Mutating a minibinder against ribosomal protein uL24

The target is the large ribosomal subunit protein uL24 from a Legionellales bacterium.

Target sequence: MAMNKIQKSDTVVVLAGKEKGKTGVVQKLDGDYAVVEGLNMLTHYVKRDQQRGTEGALKKMEAPIHLSNLAYYDTKEKKPVKIGFKVLSDGAKIRYNKRTKKEVGK

Starting minibinder: DDEAFARFYRENRERIDRLAEEYGVVDEEDYEILIQLIEVMFLRNGISAKDIEVAVRFIARYMEEQQ

Predicted starting complex, target first:
Amino acid sequence: MAMNKIQKSDTVVVLAGKEKGKTGVVQKLDGDYAVVEGLNMLTHYVKRDQQRGTEGALKKMEAPIHLSNLAYYDTKEKKPVKIGFKVLSDGAKIRYNKRTKKEVGK
Amino acid sequence: DDEAFARFYRENRERIDRLAEEYGVVDEEDYEILIQLIEVMFLRNGISAKDIEVAVRFIARYMEEQQ
């Protein structure tokens, strides 16, 4: 299985579209899509259901964003990061920041 | 724009309906939310017919979690 450049819990920045330049934390991945906390919001109405005990409400959900529109974001440097992969001497495969050569996600 | 999405929807209506039935998104309310999600994905992210199944799967899972 190929290692993904973007993983759950990463901070990412949106590269294109209406949300361009906004950042958030990846909550889920599904195929080539990620759900990012607070980004790409869709508001919908949930009807009241007395049998299930739910009240009618306006609800928001994060719509999926294609991974090609996201980049790993370094919150300290406030910059997107180009991710590389390397295999360590013990066989572990890690992600690293190609500019600084430092491991990311740790 | 709205006209572009209307064309996309018409071109893909059969695919959307087939996938919605397959994943159990058959209630009128759930289907309406699905179409809203597809529209958001289309207008904000630029999706194709292949991405429709991602939207359907997401709504099916979202509805299950709301129960």

All structures and outcomes here were predicted by computer and judged at the binding interface, not measured.

Round 1 paired E29D with Y62A, and the variant was less likely to bind than the start, by the model. Glu29, on the binder's second helix, had hydrogen-bonded to the backbone of target Lys47. Tyr62, on the third helix, had hydrogen-bonded to target His44 and rested against it and Met61. Shortening both side chains may have cost reach and buried surface, but the variant could not be placed reliably on the target. The start remained the running best.

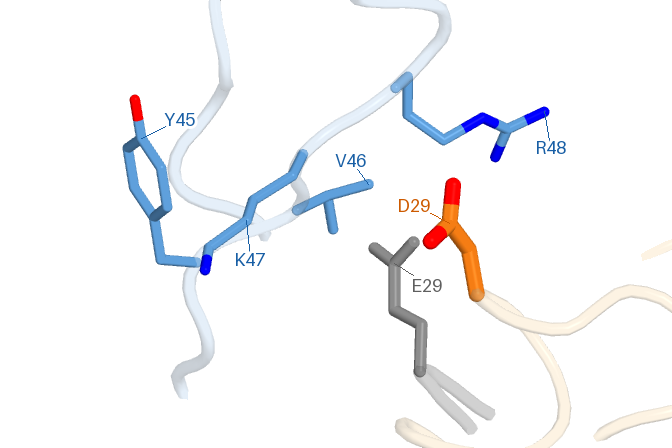
E29D near target Val46 and Lys47, with the old side chain in gray, the new one in orange and target residues in blue. In every panel, a dashed line is a polar contact in that particular model; the text counts only contacts that most of the models share.

Round 2 brought Q36E and N45Q, both on the second helix, and together they were predicted to stabilize the complex. Gln36 had leaned on target Leu42, whereas Glu36 hydrogen-bonded to His44. Asn45 had only grazed a target loop, but the longer Gln45 lay against Ile65 and hydrogen-bonded to the backbone of Pro64 and His66. Either change could have outweighed the packing lost between binder Glu29 and target Lys47. This became the running best.

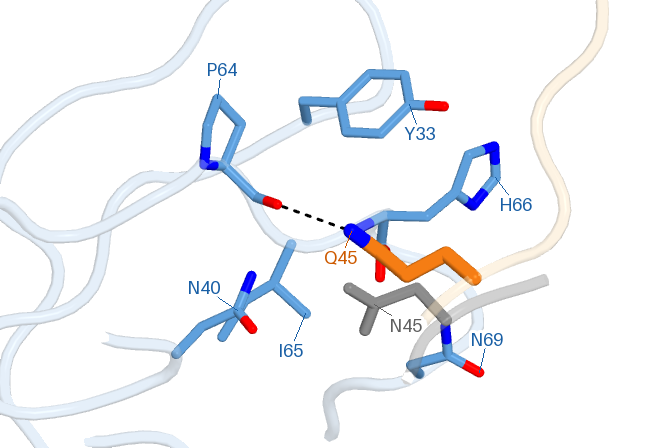
N45Q beside target Pro64, Ile65, His66 and Asn69.

In round 3, I33F left predicted binding about the same. Ile33, on the second helix, had touched target His44 and Met61, and the larger ring reached Leu42 as well. Binder Tyr62 also picked up target Lys59. The extra contact brought no clear benefit, and the mutation was set aside.

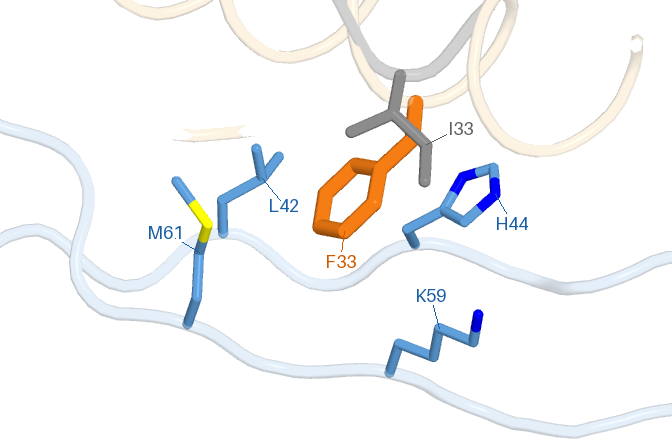
I33F among target Leu42, His44, Lys59 and Met61.

Round 4 combined E32N, E36Q, F58W and E65Q, giving what was expected to be a much weaker binder. Binder Glu32 and Glu36 had both met target His44, and Glu65 had formed a salt bridge with target Lys28. On the third helix, Phe58 had nestled against target Val35, Met61 and Pro64. Removing the negative charges or enlarging the ring might have hurt, but no dependable pose emerged to tell which. None was kept.

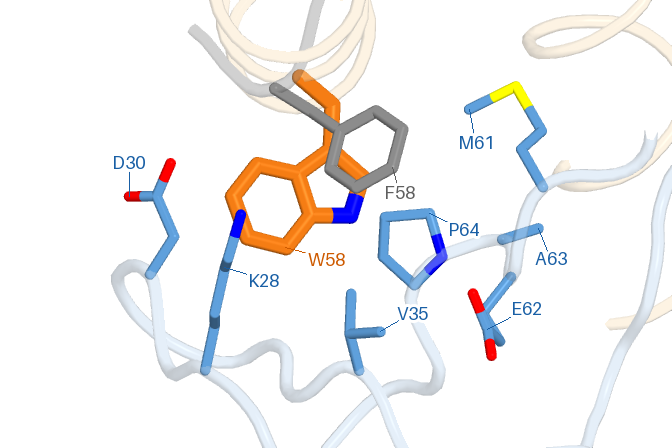
F58W with target Lys28, Val35, Met61 and Pro64.

M41F, in round 5, was predicted to destabilize the complex severely. Binder Met41 had packed against target Tyr33 from the second helix, and with phenylalanine there the model found no convincing arrangement of the two chains. Methionine can bend around a neighboring ring, so a rigid, bulkier side chain probably fit this space poorly. Met41 stayed.

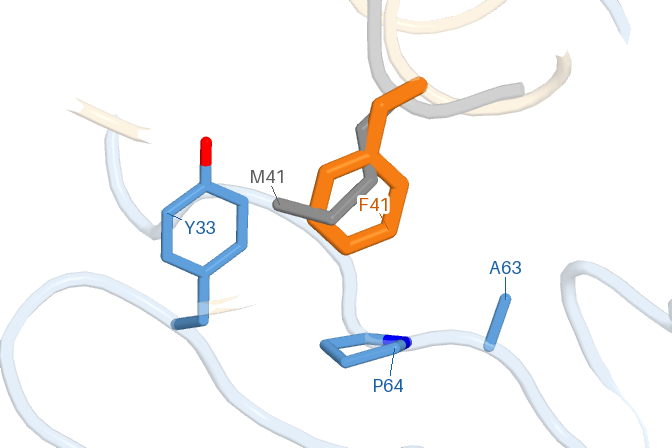
M41F next to target Tyr33, Ala63 and Pro64.

Round 6 tried E29V and I47E, which made the design far less likely to bind, by the model. Binder Glu29 had by now been hydrogen-bonding to target His44, something a valine side chain cannot do. Ile47, in the loop between the second and third helices, had brushed target Tyr33, and glutamate put a charge in its place. Either could have been costly, though the binder's position was too uncertain to say. Both were dropped.

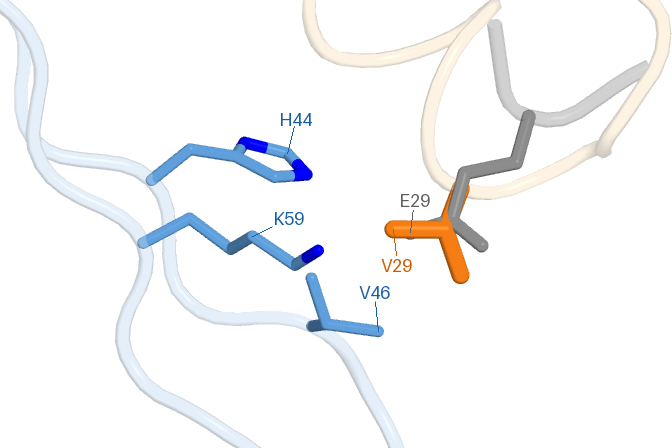
E29V near target His44, Val46 and Lys59.

With E65N in round 7, the expected binding strength hardly moved. Glu65, near the end of the third helix, gave up its salt bridge to target Lys28, which the asparagine scarcely reached. Meanwhile binder Glu29 gained a salt bridge with target Lys59. The old pairing may have been dispensable, or the new one may have compensated. The running best kept Glu65.

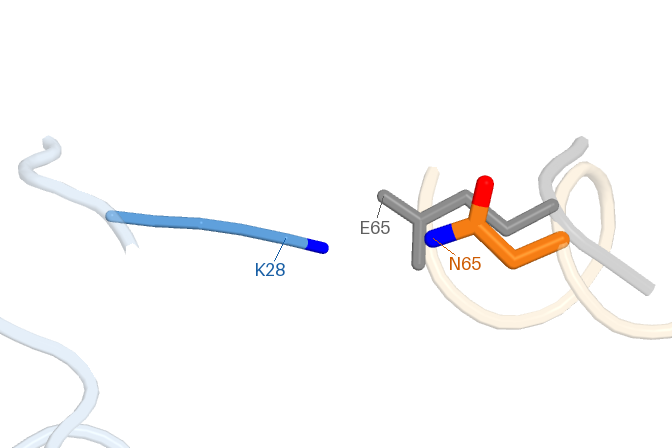
E65N opposite target Lys28.

Round 8 made the small swap I47L, and the result was expected to be a stronger binder. Like isoleucine, leucine only skimmed target Tyr33. The gains came elsewhere: binder Met41 met target Pro64, binder Gln45 hydrogen-bonded to target Asn69, and binder Val54 touched target Asp30. Moving the side chain's branch point may have let the loop and its flanking helices settle differently. Leu47 was carried forward.

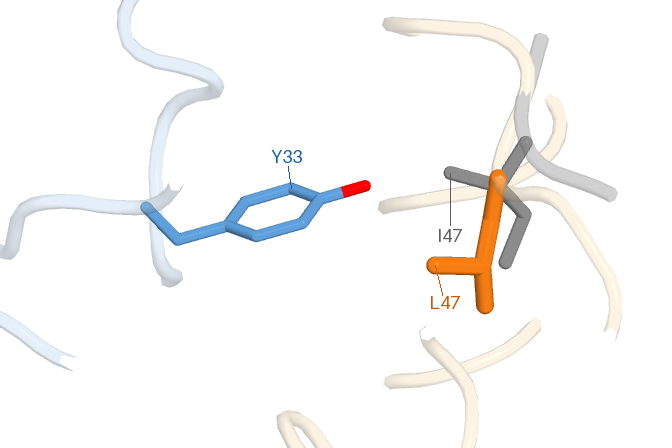
I47L beside target Tyr33.

Round 9 joined I33L to F58Y, with no real change in predicted stability. Binder Leu33 touched target His44 and Met61, as isoleucine had. Tyr58 preserved the contacts with target Val35, Met61 and Pro64 and added a hydrogen bond to the backbone of target Glu62, while binder Glu36 gained Leu42. These conservative swaps seemed to be tolerated together, but were not adopted.

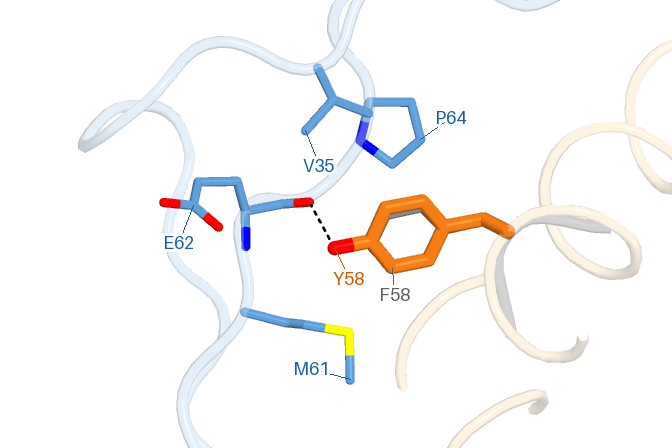
F58Y against target Val35, Met61, Glu62 and Pro64.

Round 10 returned to I33F, and this time it was predicted to stabilize the complex. The ring again added target Leu42 to the existing contacts with His44 and Met61, a largely nonpolar strand surface that should suit a broad aromatic face. The only sequence difference from round 3 was binder Leu47, so the benefit may have depended on that background, although the contacts did not show why. Phe33 entered the running best.

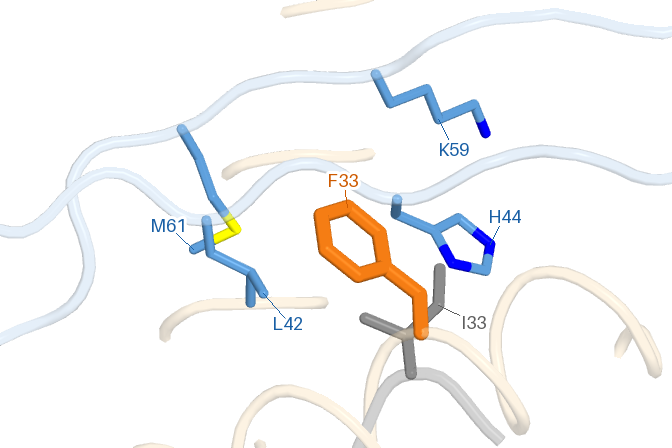
I33F with target Leu42, His44, Lys59 and Met61.

L47F followed in round 11 and was expected to give a far weaker binder. Leu47 had by then settled against target Tyr33, but phenylalanine made only glancing contact. Binder Gln45 lost its hydrogen bond to target Asn69 while gaining one to the Pro64 backbone, and binder Asp51 gained one to Tyr33. The ring was perhaps too bulky for the loop, shifting its neighbors. Leucine was retained.

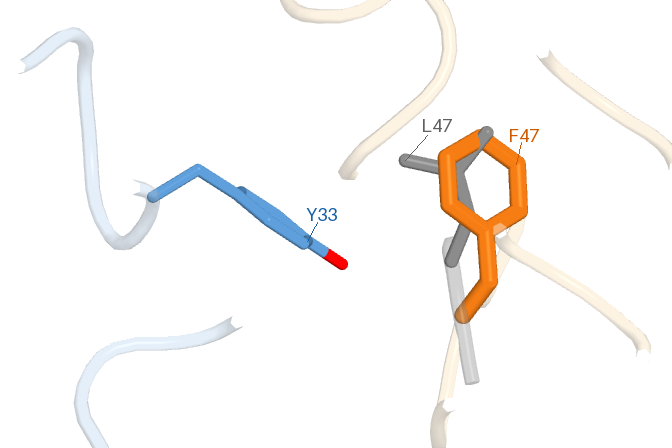
L47F beside target Tyr33.

In round 12, E32L made binding less likely, by the model. Glu32, on the second helix, had only just reached target His44, and leucine made no lasting contact. Binder Leu47 came away from target Tyr33, even as binder Glu36 gained Leu42 and binder Asp51 escaped a like-charge approach to target Asp32. A polar residue may suit this edge position better, though the contacts gave no clear explanation. Glu32 stayed.

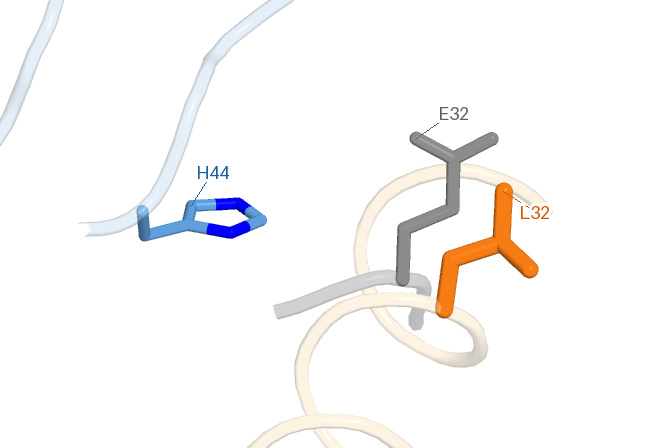
E32L near target His44.

Round 13 tested R44V, which was predicted to destabilize the complex sharply. Arg44, on the second helix, had hydrogen-bonded to target Asn40 despite lying near the similarly charged Lys18. Valine had no stable contact with the target, and relief of the repulsion between binder Asp51 and target Asp32 did not rescue it. The position probably needed a longer, polar side chain, and valine also tends to sit poorly in helices. It was discarded.

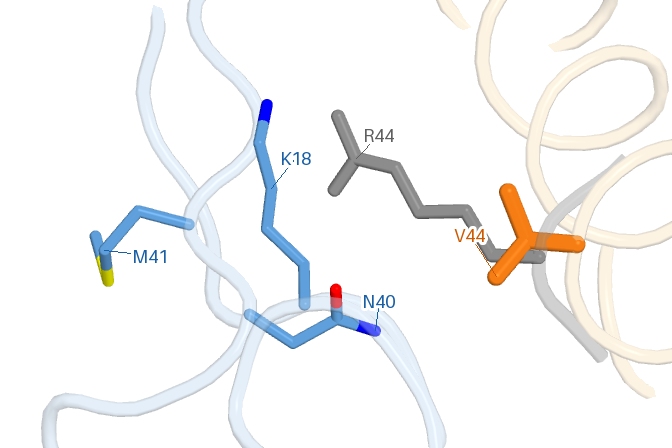
R44V near target Lys18, Asn40 and Met41.

V40T and F58K came together in round 14, and the design was much less likely to bind, by the model. Binder Val40 had lightly touched target Leu42 and Ala63, while Phe58 had covered target Val35, Met61, Glu62 and Pro64. Both mutations put polar groups at mostly nonpolar sites. Trading the ring for a charge looked the more drastic, but it was not tested alone and no trustworthy pose was found. Neither was kept.

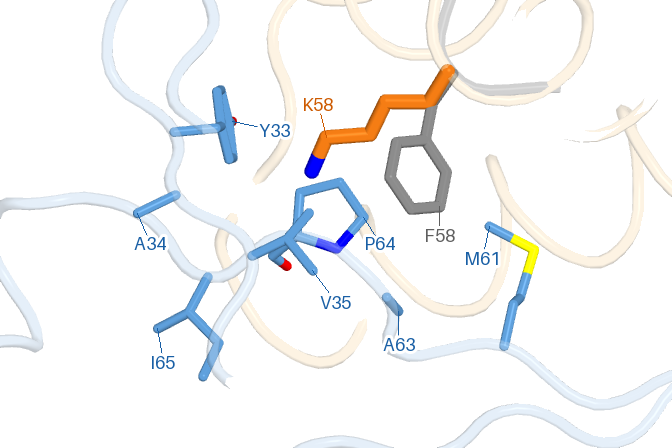
F58K, with the variant laid onto the earlier design's pose, near target Tyr33, Val35, Met61 and Pro64.

Round 15 introduced V25I, which was expected to make a stronger binder. This residue lay in the loop before the second helix, and neither valine nor isoleucine held a contact with the target. The interface therefore did not explain the gain, which might have come from better packing within the binder. The variant became the running best.

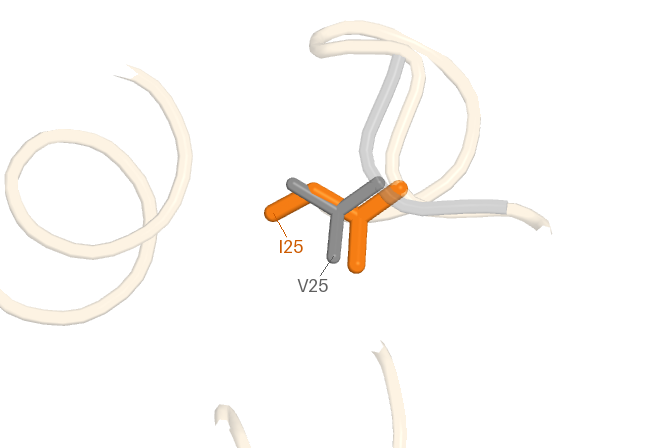
V25I, with no target residue close enough to be drawn.

Round 16 bundled E3P, L43I, I59F and Y62W, and the set was predicted to stabilize the complex. Binder positions 3 and 43, on the first and second helices, stayed clear of the target. On the third helix, Phe59 packed against target Met61, which isoleucine had merely grazed. Trp62 kept tyrosine's contacts with target Lys59 and Met61 and added Lys60, including a hydrogen bond to its backbone.

Elsewhere, binder Val40 gained target Leu42 and binder Phe58 spread onto target Leu29 and Tyr33, while binder Val54 left Tyr33 and the like-charge contact at binder Asp51 disappeared. Larger rings covering the Met61 strand were a plausible cause, but no single mutation could be credited. All were carried forward.

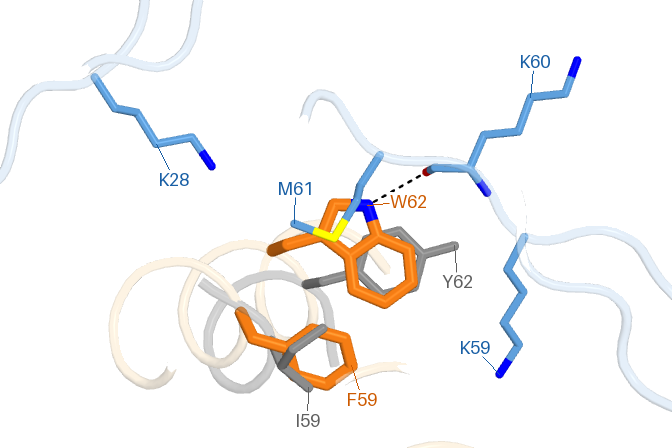
Y62W and I59F alongside target Lys59, Lys60 and Met61.

Round 17 applied E29S, E36Y, Q45N and F58W, producing what was expected to be a far weaker binder. Ser29 and Tyr36 both lost the glutamates' hydrogen bonds to target His44, with Tyr36 resting on Leu42 instead. Asn45 still hydrogen-bonded to the target loop but no longer lay against Ile65, and Trp58 lost target Tyr33. Binder Asp30 traded its salt bridge with target Lys59 for a hydrogen bond to His44, and binder Asp27 paired with target Lys47. Poorer polar contacts around His44 may have mattered, though tryptophan at 58 had also featured in round 4. The running best stood.

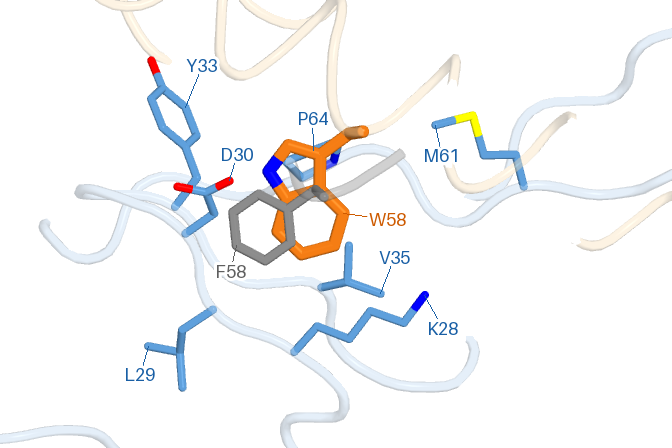
F58W among target Lys28, Leu29, Asp30, Tyr33, Val35 and Pro64.

Round 18 reversed a charge with R44E, and predicted stability was essentially unchanged. Binder Arg44 had hydrogen-bonded to target Asn40, whereas glutamate formed a salt bridge with target Lys18. Set beside the valine result, this suggested that reach and a polar tip mattered more than the sign of the charge. Arg44 was retained.

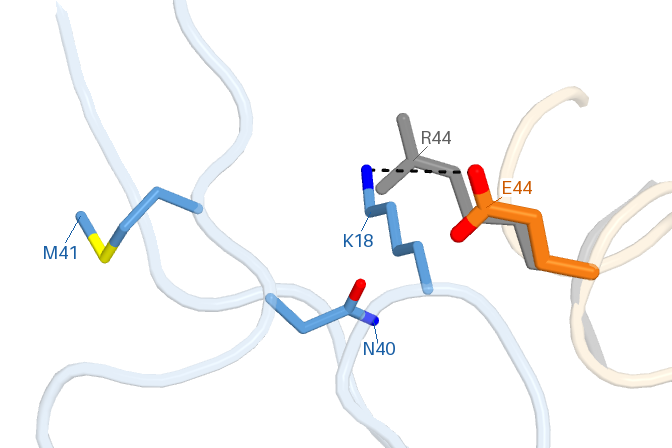
R44E near target Lys18, Asn40 and Met41.

The best design overall was the one from round 16, carrying E3P, V25I, I33F, Q36E, L43I, N45Q, I47L, I59F and Y62W. It was expected to be a much stronger binder than the start, and its interface was predicted with confidence.

Final minibinder: DDPAFARFYRENRERIDRLAEEYGIVDEEDYEFLIELIEVMFIRQGLSAKDIEVAVRFFARWMEEQQ

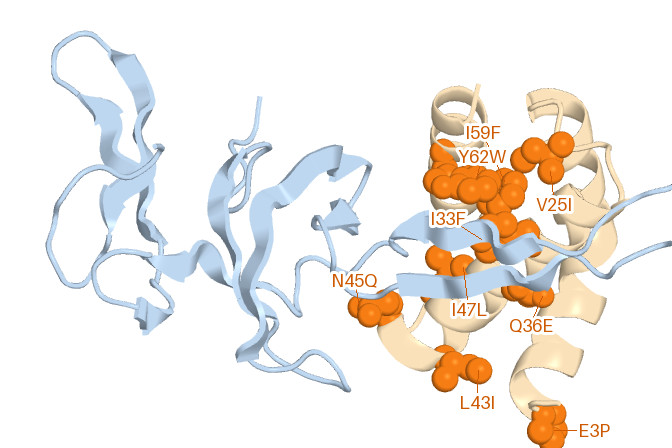
The whole final complex, with the target in pale blue, the binder in pale orange and side chains that differ from the start as orange spheres.

For this target, the predictions favored a nonpolar center built from the binder's second and third helices. Phe33, Leu37 and Val40 covered target Leu42, while Phe33, Leu37, Phe59 and Trp62 gathered around target Met61. Binder Phe58 spanned target Leu29, Tyr33, Val35 and Pro64, and tyrosine appeared acceptable there. Near target Tyr33, the model preferred flexible methionine at binder position 41 and leucine at 47.

Around that center, the favored design used long polar side chains: binder Glu29 and Glu36 for target His44, Gln45 for the loop from Ile65 to Asn69, and arginine or glutamate at 44. Salt bridges linked binder Asp30 to target Lys59, and binder Arg57 and Arg61 to target Asp30, while the one from binder Glu65 seemed replaceable. Isoleucine was preferred at binder position 25, away from the interface.

The predictions argued against phenylalanine at binder positions 41 and 47, valine at 44 and leucine at 32. With less certainty, because they were tested only in combination, they also discouraged shortening Glu29, replacing Glu36, charging position 47, making position 40 polar, shrinking 62 to alanine, and placing tryptophan or lysine at 58.